Mutating an antibody Fv against a Paraburkholderia DUF1488 protein

Target, a DUF1488 domain-containing protein from Paraburkholderia: MLINFPSGPAFWTTNRTIAFAAFVDGVEVICELSLEAIEEHFGASRSRRDSMIAAFDRHRSRIEAVAQRVIPQRLAAGRCPLFSRDFY

Starting Fv, with VH and VL each numbered sequentially: VH: QVHLQQSGAELLRPGTSVKMSCKASGYTFTKYAIGWTKQRPGHGLEWIGDINTENGKTNYNEKFKGKATLTADKSSSTAYMQFSSLTSEDSAIYYCARSYKKGIFRGLMDYWGQGTSVTVSS VL: DIILTQDELSNPVTSGESVSISCRSSKSLLNSQDLNKLNWFLQRPGQSPQLLIYLGLAHFSGVSDRFSGSGSGTDFTLEISRVKAEDVGVYYCQQSMQYPLTFGGGTKLEIK

Structure prediction before any mutation:
């Protein structure tokens, strides 16, 4: 399974997540990181979109590394959810 | 900081050609595309095309095929647009913008240059 | 080509009020991943367009929470709360669902 992360902004969703793209064997998938995970592990406030996206950007390499580990086990229907427990 | 610096204003005669430039800085040039947009005074925005700066692949709006030629120089981090057979209808402000090559962000133009004004004498 | 239609605002807006700007698409902009390929730009007088919203609802870097994108498929709205003098300009929607990329005709925001 070949996983890479393209250049591109992370973005808020209507699912109370921050989403970002990955390519898995050349097929684009959407990773969704819970706001809880960002607040607990990356020092951000849920009340400010700027704070959440900025925290994501500062820690993007770590978040992508976790996604790379989790995608093989959790990918379903082109989506991969990430939770606070994935960052321990 | 991402910056796109466009070449200066041009005053040209009908039937001639012009080549304008867009110099990128603050990011890895070959990781993104460069898109080009036309704006005539009092009119909206019209997409001309884009270029993959790594491999030179282009996509053109059919309206500008044969009119516009997009190129890029990796070594100078500069994209170019050339217009041929100029007419008064080519008088406009032309913008370059950083764009995305593929995926859900393809065609998204996030950072824009300041514009190049082209005036074709009537 | 996908045609984007934007209505004119009927009246100048009073500073501090909210305004809604509409964009309608001739074809659905919802892709196979349920993401809307619709972006919003502001062009202030004498300036280049600047990206405000992408994917119908996502804020670009540094964009105020006063801007809110909504809608799906063919009908989209940009809402601006507590309108300020700096919000004056022309708002464009733009689709990135298919080539050629196209823009709406623009909606001019003026403050009285």
């Amino acid at each position: 399974m070949l996983i890479n992360f393209p250049s591109g902004p992370a973005f808020w969703t209507t699912n109370r997540t921050i989403a970002f793209a990955a390519f898995v064997d050349g097929v684009e998938v959407i990773c969704e990181l819970s706001l809880e995970a960002i607040e607990e592990h990356f020092g951000a406030s849920r009340s400010r979109r700027d704070s959440m996206i900025a925290a994501f950007d500062r820690h993007r390499s770590r978040i992508e590394a976790v996604a790379q580990r989790v995608i093989p086990q959790r990918l379903a229907a082109g989506r991969c959810p990430l939770f606070s427990r994935d960052f321990y | 900081q991402v910056h796109l610096q466009q070449s200066g204003a041009e005053l040209l005669r009908p039937g001639t050609s012009v080549k304008m430039s867009c110099k990128a800085s603050g990011y890895t040039f070959t990781k993104y595309a460069i898109g080009w947009t036309k704006q005539r005074p009092g009119h909206g925005l019209e997409w001309i095309g884009d270029i993959n700066t790594e491999n030179g692949k282009t996509n053109y709006n059919e309206k500008f095929k044969g009119k516009a030629t997009l190129t890029a120089d990796k070594s100078s981090s500069t994209a170019y647009m050339q217009f041929s057979s100029l007419t008064s209808e080519d008088s406009a402000i032309y913008y370059c913008a950083r764009s995305y090559k593929k995926g859900i962000f393809r065609g998204l133009m996030d950072y824009w240059g300041q514009g190049t004004s082209v005036t074709v004498s009537s | 080509d996908i045609i984007l239609t934007q209505d004119e605002l009927s009246n100048p807006v009073t500073s501090g009020e909210s305004v809604s700007i509409s964009c309608r698409s001739s074809k659905s902009l919802l892709n196979s991943q349920d993401l809307n390929k619709l972006n919003w730009f502001l062009q202030r007088p004498g300036q280049s367009p600047q990206l405000l919203i992408y994917l119908g609802l996502a804020h670009f870097s540094g964009v105020s929470d006063r801007f809110s994108g909504s809608g799906s498929g063919t009908d989209f709205t940009l809402e601006i709360s507590r309108v300020k003098a700096e919000d004056v300009g022309v708002y464009y929607c733009q689709q990135s669902m298919q080539y050629p990329l196209t823009f709406g005709g623009g909606t001019k925001l003026e403050i009285k």

All structures and outcomes here are model predictions, and none is an experimental measurement.

1. VL L35 in CDR-L1 rests against target F11 and I30, and VL L55 in CDR-L2 against target F11. What does VL L35→F/L55→F do to the starting design, our first parent sequence? Result: The pair is predicted to be harmless but no help, and is not kept. The rings meet the same partners as the leucines, so the extra bulk seems to add little. VL Q33 loses its hydrogen bond to the target E28 backbone.

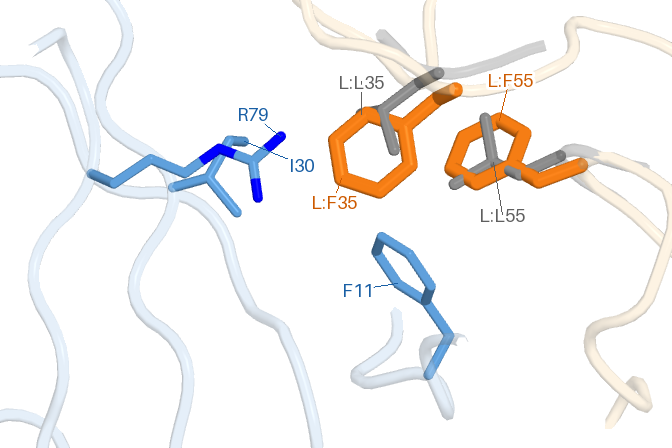
VL L35→F/L55→F beside target F11, I30 and R79, with old side chains gray, new ones orange and target residues blue. Dashes in these pictures mark polar contacts in a single prediction; the discussion ignores those that don't recur across predictions.

2. In CDR-H3, VH G103 grazes target F23 and E28, while VH I104 contacts target F11, E28 and I30 and hydrogen-bonds to E28 through its backbone. Framework VL Y54 covers target P9 and F11 and bonds to the A10 backbone, and VL H59 in CDR-L2 contacts and bonds to target R49. How does VH G103→S/I104→N/VL Y54→A/H59→K fare? Result: It underperforms badly in silico and is dropped. No reliable bound structure emerges. Lost nonpolar surface is a plausible cause, but no single mutation can be blamed.

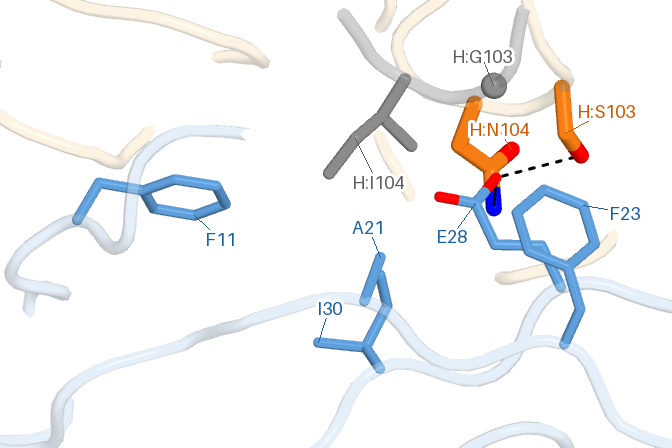
VH G103→S/I104→N near target F11, F23, E28 and I30.

3. VL Q33 in CDR-L1 hydrogen-bonds to the target E28 backbone, touches target I30, and bonds through its own backbone to target R79. What follows from VL Q33→L? Result: The variant is predicted to bind more tightly and becomes the parent sequence. Leucine gives up the bond to target E28 but lies against that residue and I30, keeping the R79 bond. Nonpolar contact is apparently worth more here than an exposed hydrogen bond, which competes with water.

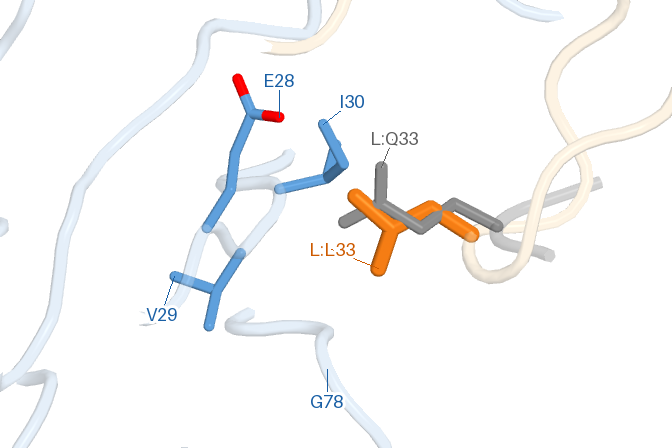
VL Q33→L beside target E28, I30 and G78.

4. VL D34 in CDR-L1 only brushes target R79, whereas VL Y54 engages target P9, A10 and F11. What is the effect of VL D34→S/Y54→A? Result: It is computed to be highly unfavorable and is discarded. The complex can no longer be modelled with confidence. Removing the tyrosine ring is the likelier cause, though losing a negative charge near arginine could contribute.

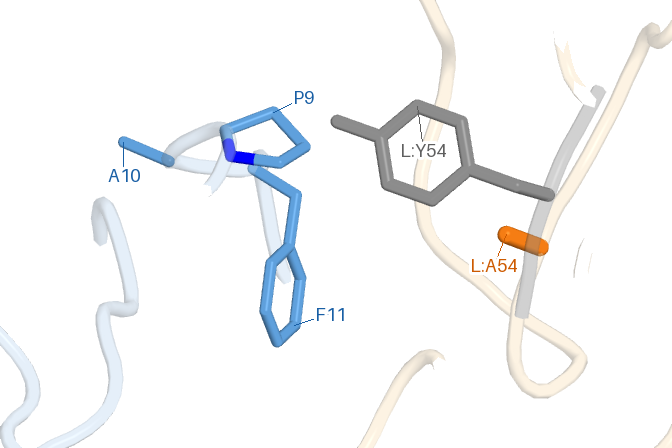
VL Y54→A beside target P9, A10 and F11.

5. VL L57 in CDR-L2 makes slight contact with target W12 and T14. What happens with VL L57→F? Result: The variant performs about as well in silico, so the parent sequence stays. The ring reaches target F11, but VH I104 loses contact with target I30, and the two changes may cancel.

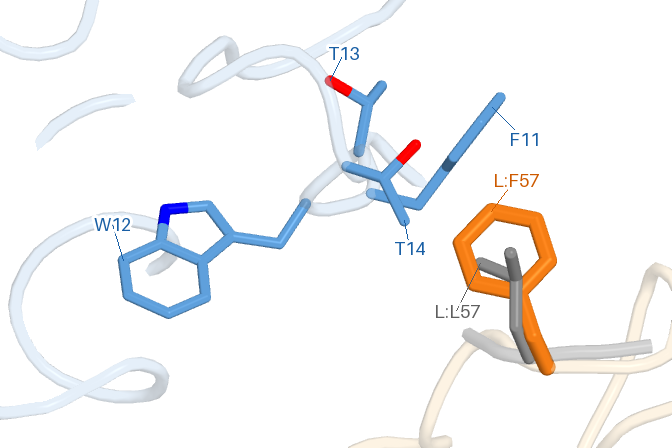
VL L57→F near target F11, W12, T13 and T14.

6. VL Y54 lies across target P9 and F11 and bonds to the A10 backbone. How does VL Y54→R compare? Result: This single mutation is predicted to be very harmful and is rejected. No dependable binding mode remains. A flexible, charged side chain probably cannot replace a flat ring against proline and phenylalanine.

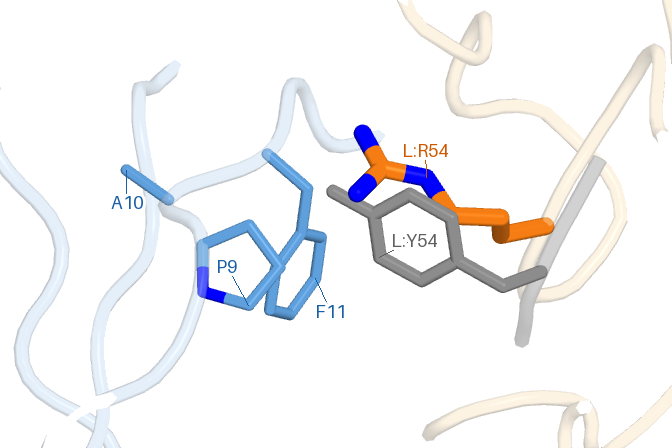
VL Y54→R beside target P9, A10 and F11.

7. VH K102 in CDR-H3 leans on target F23, and VL H59 touches and hydrogen-bonds to target R49. What comes of VH K102→E/VL H59→F? Result: The pair is computed to be favorable and is carried forward. Glutamate still meets target F23, and phenylalanine lies against target R49 without the hydrogen bond. A salt bridge from VL D65 to that arginine also disappears. An aromatic face may suit arginine's flat charged group, but either mutation could explain the gain.

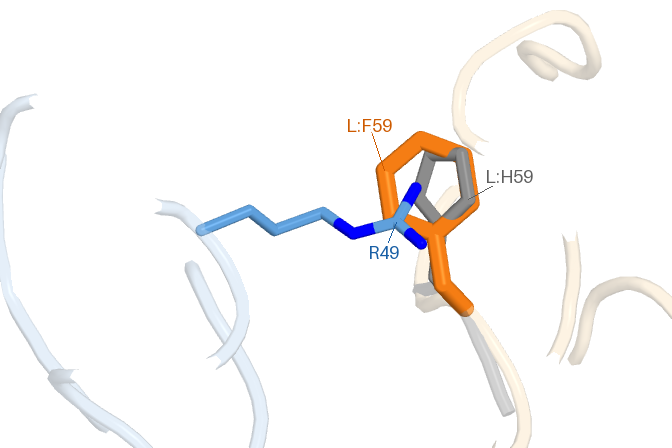
VL H59→F beside target R49.

8. VL S96 in CDR-L3 has no lasting contact with the target. Does VL S96→A matter? Result: The mutation is computed to be neutral and is not adopted. Alanine also stays clear of the target, which probably explains the indifference.

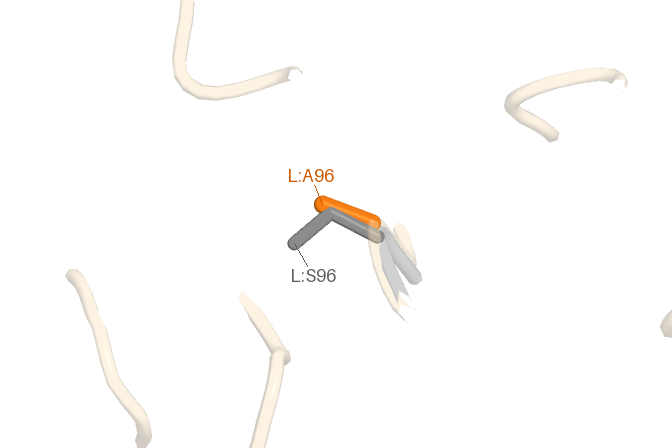
VL S96→A, with no target residue close enough to draw.

9. VH K101 in CDR-H3, VL F60 in CDR-L2 and VL M97 in CDR-L3 make no consistent target contact, and VL L57 skims target W12 and T14. How does VH K101→P/VL L57→F/F60→A/M97→Q fare? Result: It outperforms the parent sequence in silico and replaces it. VL F57 meets target F11 and T13, and VL A60 brushes target R49, while VH P101 and VL Q97 stay off the target. VH I104 and VL L35 lose contact with target F11. Proline may stiffen CDR-H3, but the credit cannot be divided, and VL L57→F alone was neutral earlier.

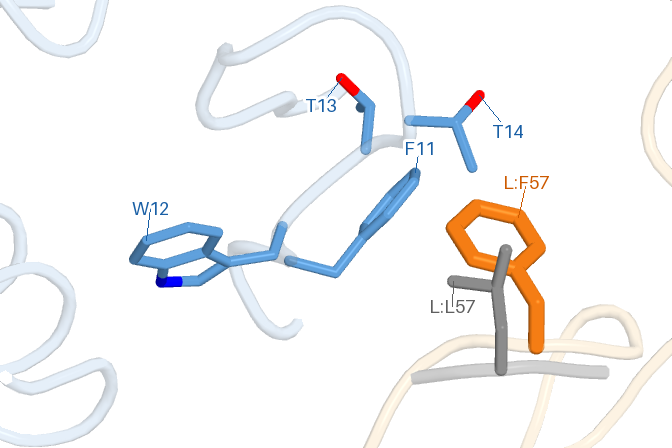
VL L57→F near target F11, W12, T13 and T14.

10. VH G103 lightly touches target F23 and E28. VL L33 sits against target E28, I30 and G78, with a backbone bond to R79. What does VH G103→I/VL L33→P do? Result: Binding is predicted to be much weaker, and the pair is dropped. VH I103 gains a backbone bond to target E28, but VL P33 retains only target I30. Proline has no backbone NH and restricts the loop, which may explain the lost R79 bond. Contacts shift elsewhere too, so the isoleucine may share the blame.

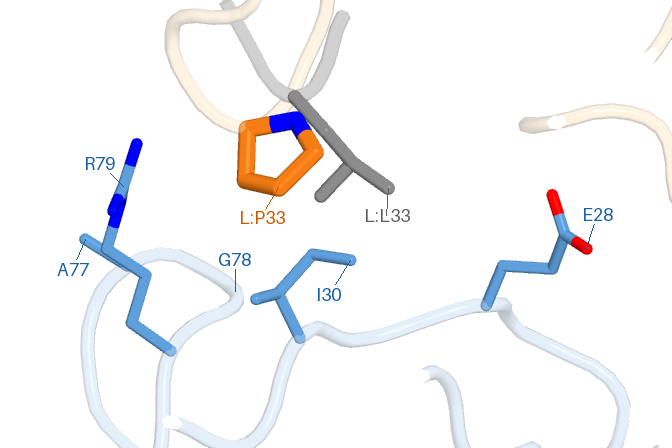
VL L33→P near target E28, I30, G78 and R79.

11. VH F105 in CDR-H3 nestles against target G8, P9 and F11. What is the outcome of VH F105→R? Result: The variant underperforms severely in silico and is discarded. Its placement on the target becomes uncertain. As at VL position 54, this largely nonpolar patch seems to need a ring and to offer a charge little compensation.

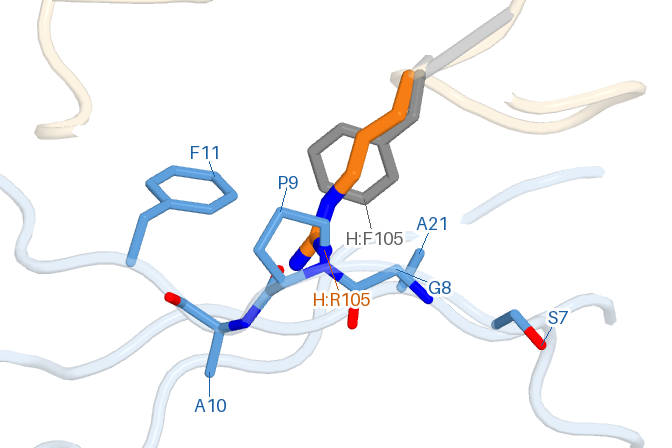
VH F105→R laid onto the parent's pose, near target G8, P9 and F11.

12. VH K31 in CDR-H1 just reaches target S7, and VL L33 contacts target E28, I30, G78 and R79. What about VH K31→Y/VL L33→H? Result: The pair is computed to be strongly unfavorable and is not kept. Tyrosine still only grazes target S7. Histidine keeps target I30 and the R79 bond but, like the original glutamine, bonds to the E28 backbone in place of leucine's nonpolar contact. VL L35 moves from target I30 to F11. Polarity at VL position 33 is a likely cost, though it is not isolated here.

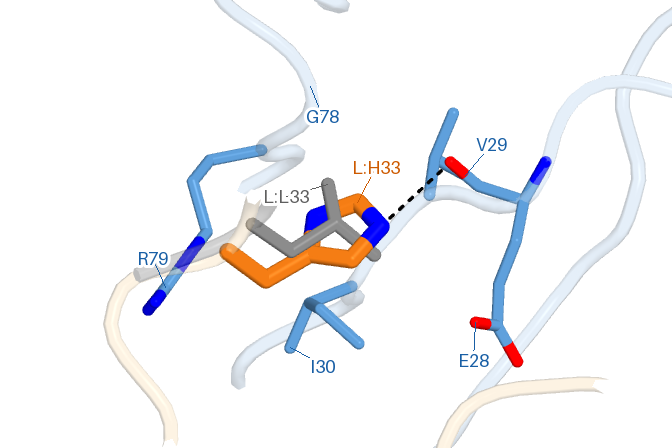
VL L33→H near target E28, I30, G78 and R79.

13. VH I104 lies against target E28 and I30, with a backbone bond to E28. VL Y54 now covers target P9 and F11 without the A10 bond. How does VH I104→R/VL Y54→D compare? Result: The combination is predicted to be very harmful and is rejected. No trustworthy complex is found. Arginine might in principle pair with target E28, but both mutations put charges against nonpolar surface, which is probably costly.

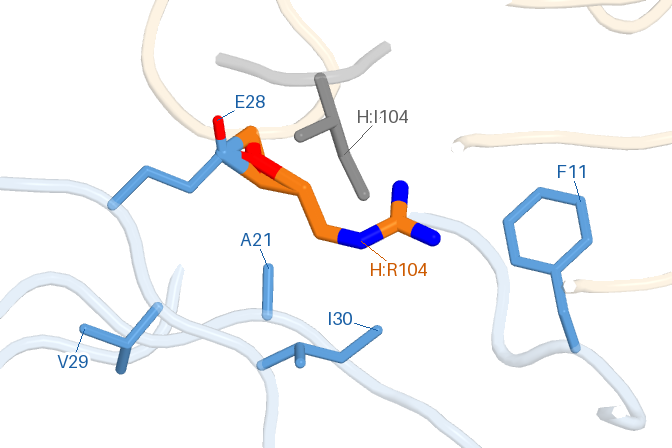
VH I104→R near target F11, E28 and I30.

14. VH E102 touches target F23, VL L33 covers target E28, I30 and G78, and VL F59 and, faintly, VL A60 meet target R49. What happens when VH E102→K/VL L33→Q/F59→H/A60→F restores their starting residues? Result: The variant is predicted to bind far more weakly, so the parent sequence stands. Hydrogen bonds return from VL Q33 to the target E28 backbone and from VL H59 to target R49, as does the VL D65 salt bridge. However, VL F57 leaves target T13, VL A58 leaves target F11, and VL V63 loses its backbone bond to target R49. The regained polar contacts apparently do not repay these losses.

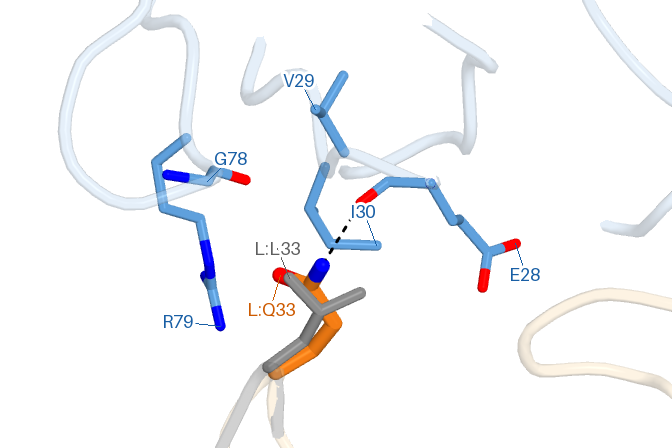
VL L33→Q near target E28, I30, G78 and R79.

15. VH K31 sits at the edge of target S7, and VL Y54 spans target P9 and F11. What does VH K31→N/VL Y54→I bring? Result: It underperforms by a wide margin in silico and is dropped. Asparagine makes no stable contact, isoleucine holds only target F11, and the Fv shifts. CDR-L2 gains backbone bonds to target W12 and T14, while VH Y32 and Y100 leave target S7. A branched side chain may be too short to hold target P9 as well.

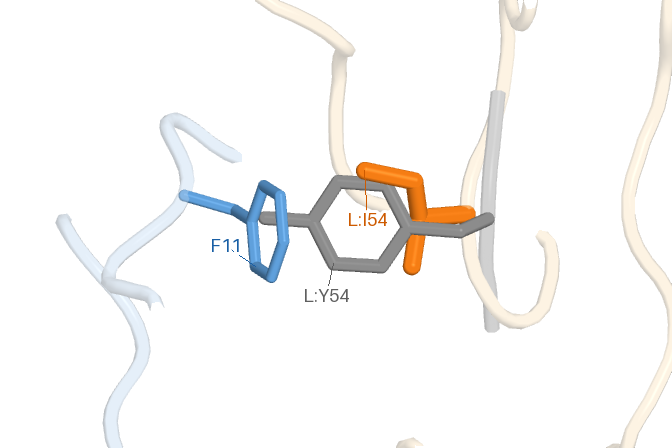
VL Y54→I beside target F11, with the old binder laid onto the new pose.

16. VL L35 now contacts target I30, and VL Y54 rests on target P9 and F11. How does VL L35→M/Y54→L fare? Result: The pair is computed to be highly unfavorable and is not adopted. Methionine turns to target F11, and leucine only grazes target P9. Being nonpolar seems insufficient at VL position 54, although the methionine may also contribute.

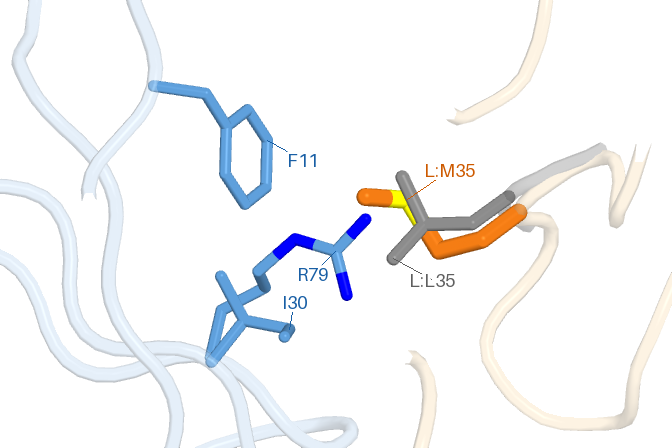
VL L35→M near target F11, I30 and R79.

The best design is variant 9, which far outperforms the start in silico and has a confidently predicted interface. It carries VH K101→P/K102→E/VL Q33→L/L57→F/H59→F/F60→A/M97→Q.

Final sequence: VH: QVHLQQSGAELLRPGTSVKMSCKASGYTFTKYAIGWTKQRPGHGLEWIGDINTENGKTNYNEKFKGKATLTADKSSSTAYMQFSSLTSEDSAIYYCARSYPEGIFRGLMDYWGQGTSVTVSS VL: DIILTQDELSNPVTSGESVSISCRSSKSLLNSLDLNKLNWFLQRPGQSPQLLIYLGFAFASGVSDRFSGSGSGTDFTLEISRVKAEDVGVYYCQQSQQYPLTFGGGTKLEIK

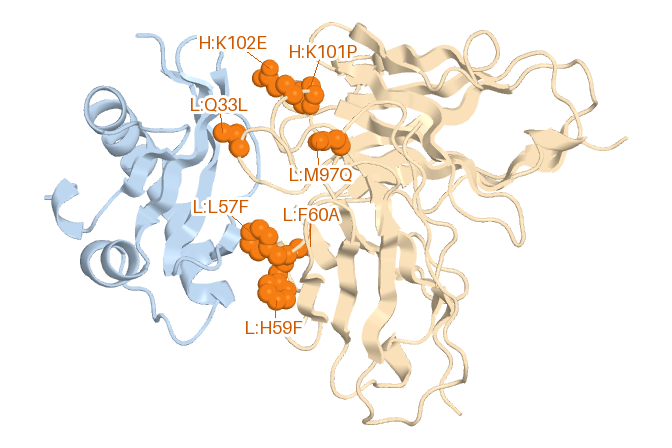
The final complex, with the target pale blue, the binder pale orange and side chains that differ from the start as orange spheres.

The predictions favor aromatic cover for the target's stretch from S7 to F11. VH F105 and VL Y54 meet target P9 and F11, VH Y32 and Y100 reach target S7, and VL L55, F57 and A58 surround target F11. At target E28 and I30 they favor aliphatic side chains, namely VH I104 and VL L33 and L35, together with backbone bonds from VH I104 to target E28 and from VL L33 to target R79. VL F59 against target R49 and VH E102 against target F23 are favored as a pair.

The predictions argue against arginine in place of VH F105 or VL Y54, and every variant lacking that tyrosine does much worse in silico. Mostly on the evidence of combined mutations, they also disfavor polar or charged residues at VH position 104, and polar residues or proline at VL position 33. On this target, they generally favor close nonpolar contact over extra side-chain hydrogen bonds.